# Side-chain variants of a minibinder against dihydroneopterin aldolase

The target is dihydroneopterin aldolase from Bacteroidota.

Target sequence: MLTVHLKAIRCIAHHGIFTEEKILGNEYEVDIYIQCTTKTGIIQHLSETIDYATVYQLLQERMKKPTPLLETIASDFSYMILQHFPLANSIRFSIHKMHPPIEGLVGQVGVIFELDRSQLNH

Starting binder sequence: MTVAEALARLARMFDAAERAGSAGEQRRLVSETYQFAGRAYRELPEEDKPEFAAGAIELQREFLEWKARQ

The two are predicted to dock like this:
């Protein structure tokens, strides 16, 4: 079993339910963990794993689409990854808004979404 | 508060974040800056919002360019 991960990805995007969030934007941090099935033995070929450069490119494309809820981003991206990579058995996707527009809050807010391939057929 | 006053305060808040003594203090100051920008945008008269937004976006861009050079 192999887990490919992209960790602590920072980007600027215009997600959120408030108009000021859509216009002013915010900084986001993303973590992606993709568990995939591997053949027995040493992994020697790119076709035997998940290409993390492609995952990053897909993430960049998704983050360009302003979306009201982080839950929507996390879920629809997770479904897309499992559909795009047949080797992927599950994904854990984390996205955090680094500077939440909540007065007095010190910290970050975000969501974690987990999806297993068995859930794709429901 | 006027648009000019809001933008001047926002500029000072980004400047303070640049001069923060630690990464933790900088993160806190940047968060306070974003919180102020959002509140100011929401509270300004509708006719003033485009001018504030344009200025706020420019100030954010300048801060991020500075940060990328660190």
């Amino acid at each position: 079993m192999l887990t490919v991960h992209l960790k602590a990805i920072r980007c600027i995007a215009h997600h959120g339910i408030f108009t000021e969030e859509k216009i002013l934007g915010n900084e986001y941090e993303v973590d992606i963990y993709i568990q995939c099935t591997t053949k027995t033995g040493i992994i020697q070929h790119l076709s035997e794993t998940i290409d993390y450069a492609t995952v990053y490119q897909l993430l960049q494309e998704r983050m360009k689409k302003p979306t009201p809820l982080l839950e929507t981003i996390a879920s629809d991206f997770s479904y897309m990854i499992l559909q795009h990579f047949p080797l992927a058995n599950s994904i854990r996707f984390s996205i955090h808004k680094m500077h939440p527009p909540i007065e007095g809050l010190v910290g970050q807010v975000g969501v974690i979404f987990e999806l297993d391939r068995s859930q794709l057929n429901h | 508060m006027t648009v000019a006053e809001a933008l001047a305060r926002l500029a000072r808040m980004f400047d303070a974040a640049e001069r923060a003594g630690s990464a933790g203090e900088q993160r806190r100051l940047v968060s306070e800056t974003y919180q102020f920008a959002g509140r100011a945008y929401r509270e300004l008269p509708e006719e003033d919002k485009p001018e504030f937004a344009a200025g706020a976006i420019e100030l954010q861009r300048e801060f991020l360019e500075w940060k990328a050079r660190q």

All structures and changes in binding described here come from computation, not from experiment.

## 1. G38→Y

With the swap G38→Y in the binder's second helix, predicted affinity rises sharply. Glycine only grazes target E20 and L24. Tyrosine packs against both, adds target E21 and P101, and hydrogen-bonds to N26 and the backbone of G25. The ring appears to fill a vacant space while placing its hydroxyl among polar partners. This variant becomes the working design.

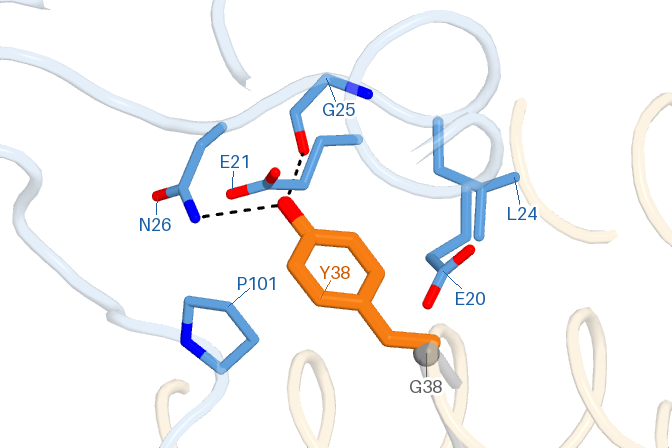
G38→Y, with the old side chain in gray, the new in orange, and target E20, E21, L24, G25, N26 and P101 in blue. Throughout, dashed lines are the polar contacts of just the one model drawn; the text follows the consensus of the predictions, so the two can differ.

## 2. Y38→N

The modelled interaction gets much weaker with Y38→N. This variant yields no reliable bound arrangement, so its contacts cannot be compared with tyrosine's. Asparagine can form hydrogen bonds, but is probably too short to span the space between target L24 and P101. Y38 stays.

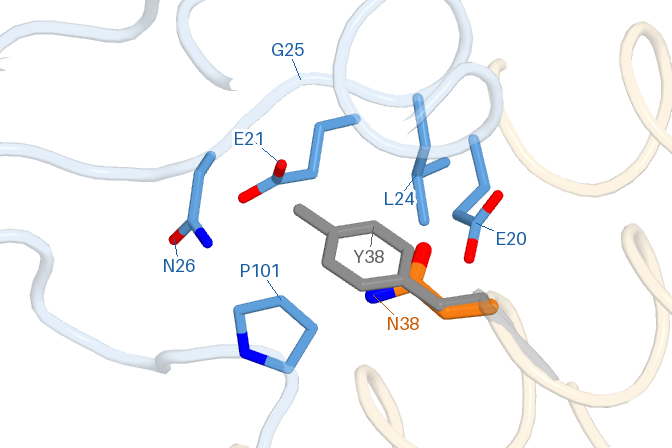
Y38→N beside target E20, L24, G25, N26 and P101.

## 3. Y41→E

Y41→E, a turn further along the second helix, sends computed binding steeply down. Tyrosine lies against target E20, I23 and L24, whereas glutamate meets only E20. Losing the hydrophobic contacts and bringing two acids together are both likely costs. The working design keeps Y41.

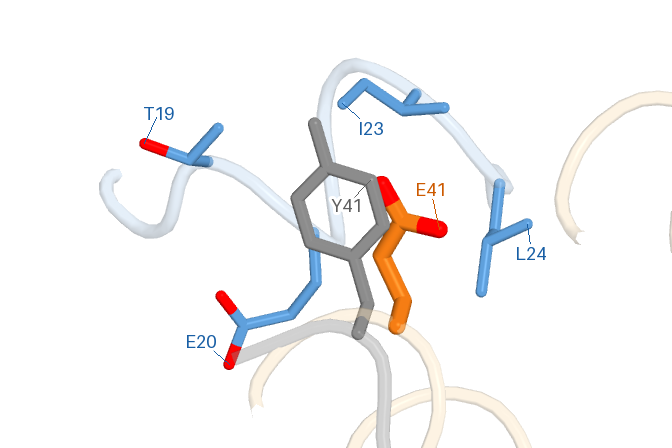
Y41→E near target T19, E20, I23 and L24.

## 4. Y38→R

Predicted affinity falls with Y38→R. Arginine retains target E20, P101 and the hydrogen bond to N26, and adds bonds to the backbone of H99 and P100, but gives up E21, L24 and G25. Nearby, binder R42 gains packing with target E20, while binder Y34 leaves target N26. The new bonds apparently cannot replace the ring's fit, and Y38 is retained.

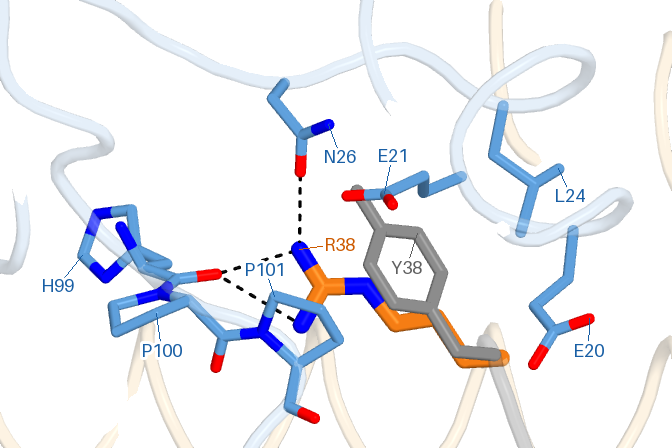
Y38→R among target E20, L24, N26, H99, P100 and P101.

## 5. Y41→T

The swap Y41→T makes the modelled interaction weaker. Threonine still touches target E20 and I23 but misses L24, and binder S31 shifts its hydrogen bond from target H99 to the backbone of L105. A small neutral residue seems to cover part of this patch, which would explain a milder loss than with glutamate. Y41 remains.

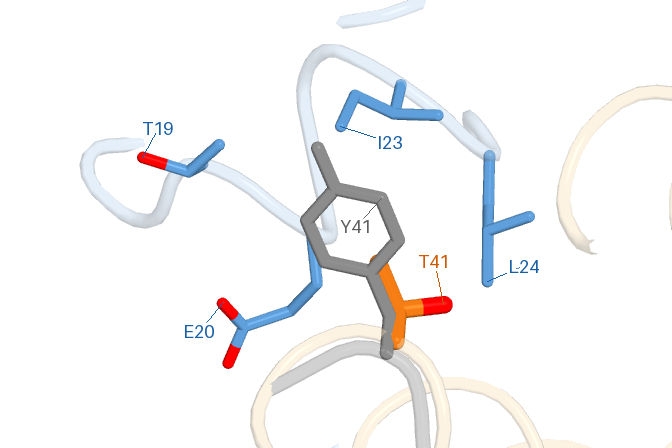
Y41→T alongside target T19, E20, I23 and L24.

## 6. R39→K

Computed binding is essentially unchanged by R39→K in the second helix. Arginine forms a salt bridge with target E103, which lysine scarcely reaches. That bridge seems to contribute little, at least while a positive charge stays nearby. The swap is not carried forward.

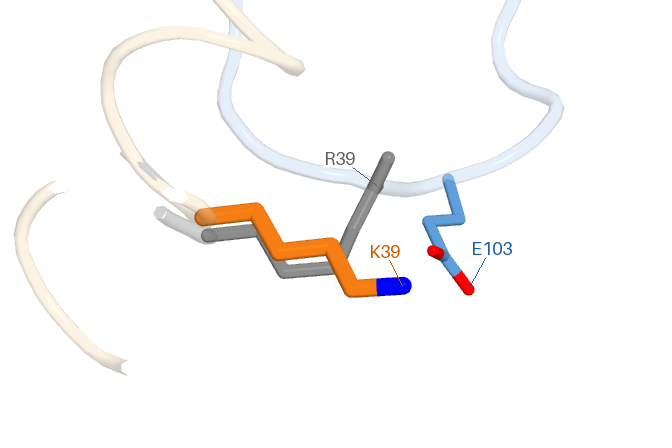
R39→K opposite target E103.

## 7. Y38→L

The Y38→L variant is inferior by the score. Leucine preserves the packing against target E20, E21, L24 and P101, but its side chain cannot hydrogen-bond to G25 or N26. This suggests that tyrosine's polar tip matters as well as its bulk, and tyrosine is kept.

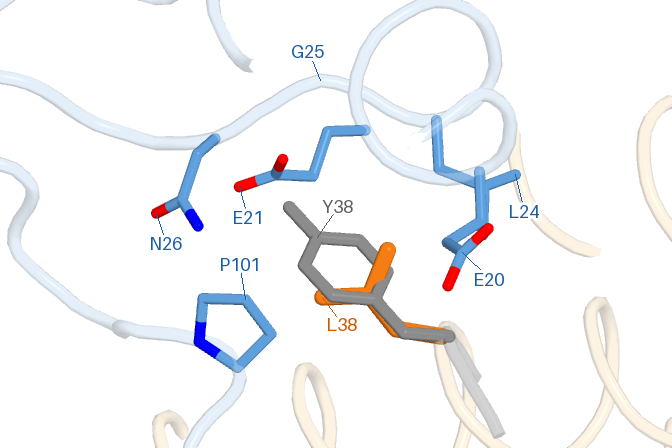
Y38→L amid target E20, E21, L24, G25, N26 and P101.

## 8. R42→E

Predicted affinity falls a long way with R42→E in the second helix. A salt bridge to target E20 gives way to two negative charges at close range. Repulsion is the likely cause of the loss, and the working design retains R42.

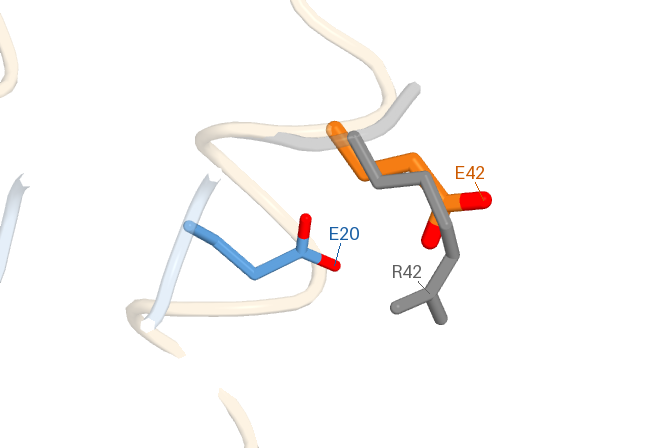
R42→E next to target E20.

## 9. E62→K

In the third helix, E62→K leaves the modelled interaction about where it was. Neither side chain makes lasting contact with the target, which probably explains why a charge reversal is tolerated here. E62 stays.

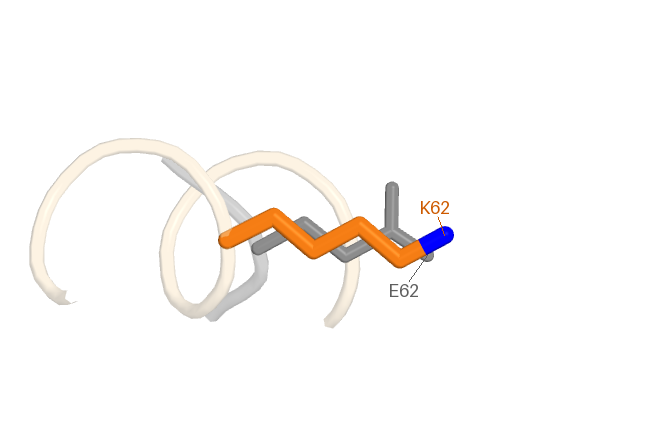
E62→K, with no target residue near enough to draw.

## 10. L64→Y

Computed binding goes up with L64→Y, also in the third helix. Leucine touches only target I12; tyrosine also packs against R10 and E27 and hydrogen-bonds to the R10 backbone, so broader coverage of these strands plausibly helps. Binder Q35 and I57 gain contacts with target P101 and L24 respectively, and binder S31 trades its bond to target H99 for the L105 backbone. Y64 enters the working design.

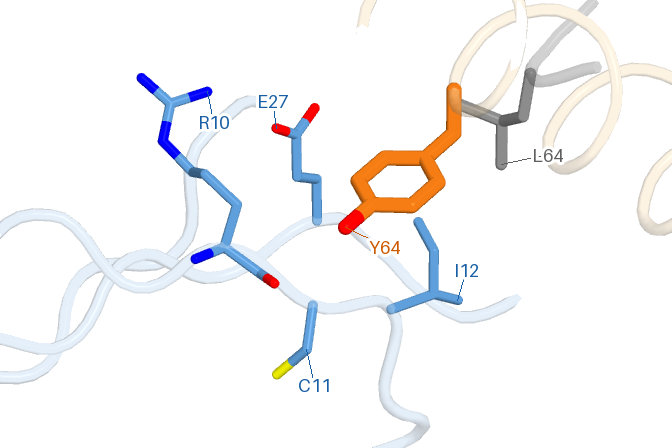
L64→Y against target R10, C11, I12 and E27.

## 11. Y38→R

Repeated with Y64 present, Y38→R again makes the modelled interaction weaker. Arginine contacts target E20 and P101 and bonds to the backbone of H99 and P100, but loses E21, L24, G25 and, this time, N26. Binder Q35 and R42 adjust their contacts too. The preference for tyrosine holds in both backgrounds, so Y38 remains.

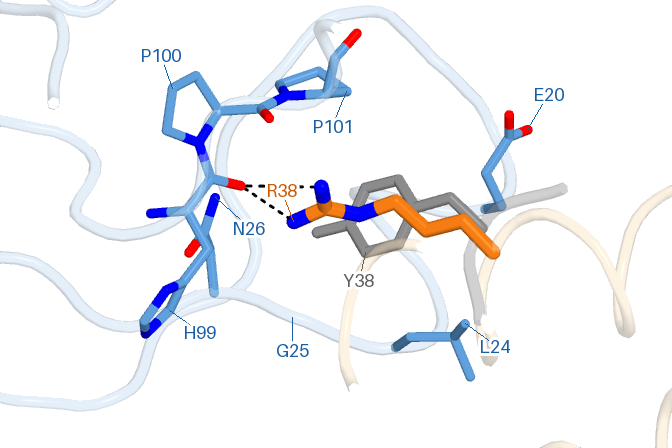
Y38→R near target E20, L24, G25, N26, H99, P100 and P101.

## 12. R28→D

Predicted affinity holds steady with R28→D, early in the second helix. Arginine rests against target V106, while aspartate finds no stable partner. Binder S31 returns to target H99, and binder Q35 and I57 lose their added packing. These changes are either minor or offsetting, and the swap is set aside.

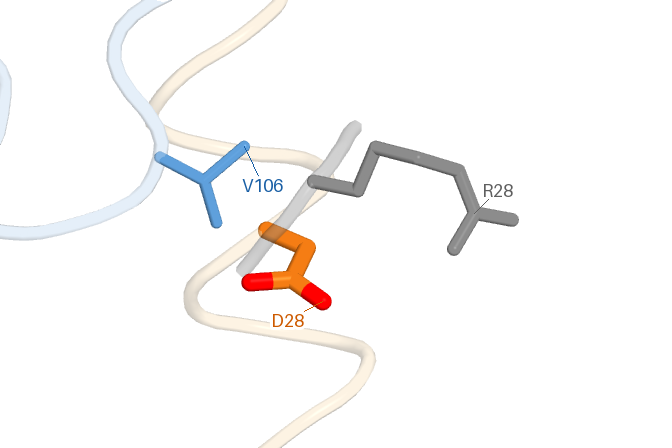
R28→D beside target V106.

## 13. R27→H

The neighbouring swap R27→H makes the modelled interaction stronger. Arginine merely brushes target V106. Histidine nestles against target M98, H99 and G107 and hydrogen-bonds to the backbone of M98 and G107; a compact ring that can donate and accept hydrogen bonds seems well suited to this loop. Binder S31 moves from target L105 back to H99, while binder Q35 and Y41 lose packing with target P101 and L24 respectively. H27 is carried forward.

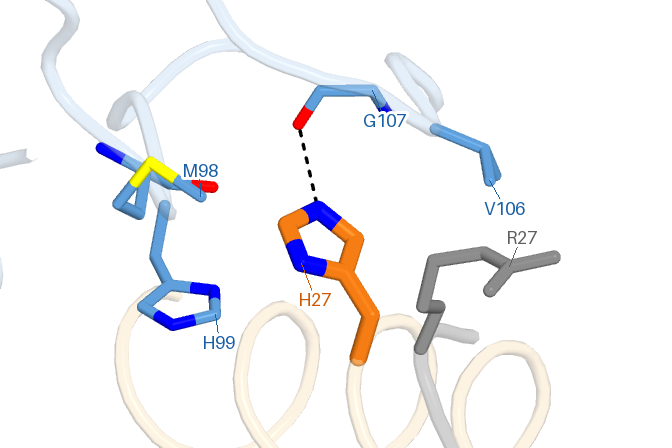
R27→H at target M98, H99, V106 and G107.

## 14. Q60→R

Q60→R in the third helix is level with the working design by the score. Both residues touch target I12 and bond to the L24 backbone, and arginine adds a bond to the G25 backbone. Binder Q35 and Y41 also gain contacts, but binder K67 loses its salt bridge to target E27. Gains and losses may cancel, and Q60 stays.

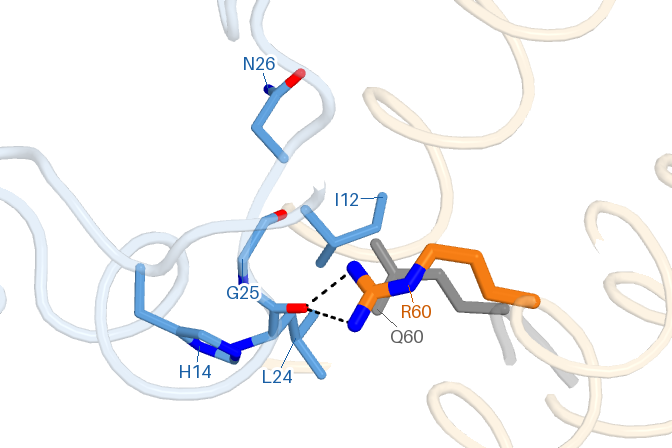
Q60→R near target I12, H14, L24, G25 and N26.

## 15. K67→E

Computed binding hardly moves with K67→E, near the end of the third helix. Lysine pairs with target E27 but sits near the positive R10; glutamate instead lies near the negative E27. Each thus meets a like charge, which may explain the tie. Binder Y64 redirects its hydrogen bond from target E27 to the R10 backbone. K67 is kept.

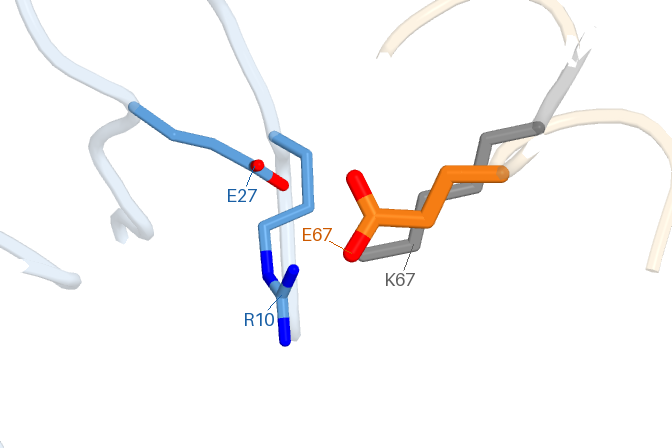
K67→E with target R10 and E27.

## 16. R42→K

With R42→K, predicted affinity stays about the same. Arginine packs against target E20 and forms a salt bridge with it, whereas lysine makes only marginal contact. Set beside R42→E, this suggests that a compatible charge matters more than the exact pairing. R42 remains.

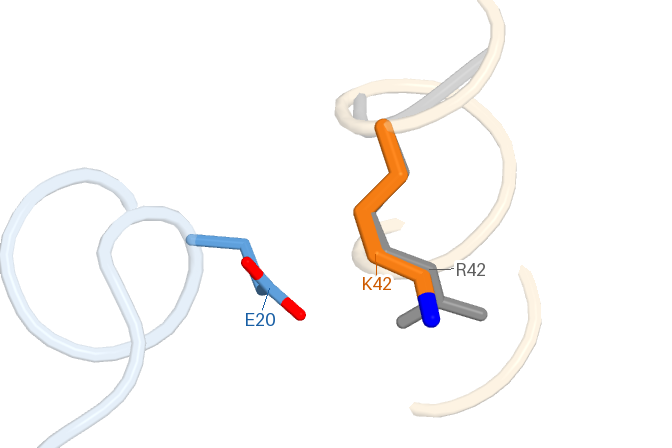
R42→K facing target E20.

## The final design and what the target favors

The best design in the series combines G38→Y, L64→Y and R27→H. It is far superior to the start by the score, and its interface is predicted with confidence.

Final binder sequence: MTVAEALARLARMFDAAERAGSAGEQHRLVSETYQFAYRAYRELPEEDKPEFAAGAIELQREFYEWKARQ

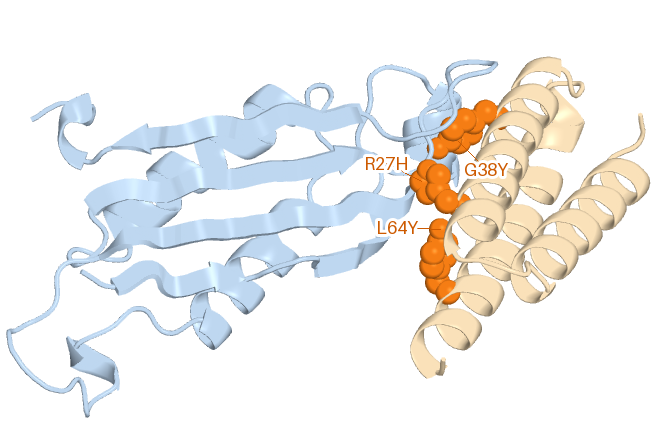
The final complex, with the target in pale blue, the binder in pale orange, and the changed side chains H27, Y38 and Y64 as orange spheres.

The predictions favor an interface carried by the binder's second helix. Position 38 does best with tyrosine, which packs among target E20, E21, L24 and P101 while bonding to G25 and N26; glycine, asparagine, leucine and arginine all fall short. Position 41 prefers tyrosine against target E20 and I23, and position 42 suits either arginine or lysine. Acidic residues at 41 and 42, close to target E20, are best avoided.

On either side of this centre, the predictions favor rings that both pack and hydrogen-bond: histidine at 27 against the target's M98–G107 loop, and tyrosine at 64 over target I12 and E27. Binder V30, S31, Y34 and Q35 also meet that loop, but their preferences are untested. Positions 28, 39, 60, 62 and 67 each tolerate the one swap tried, so an added hydrogen bond or a lost salt bridge does not by itself imply a change in predicted affinity.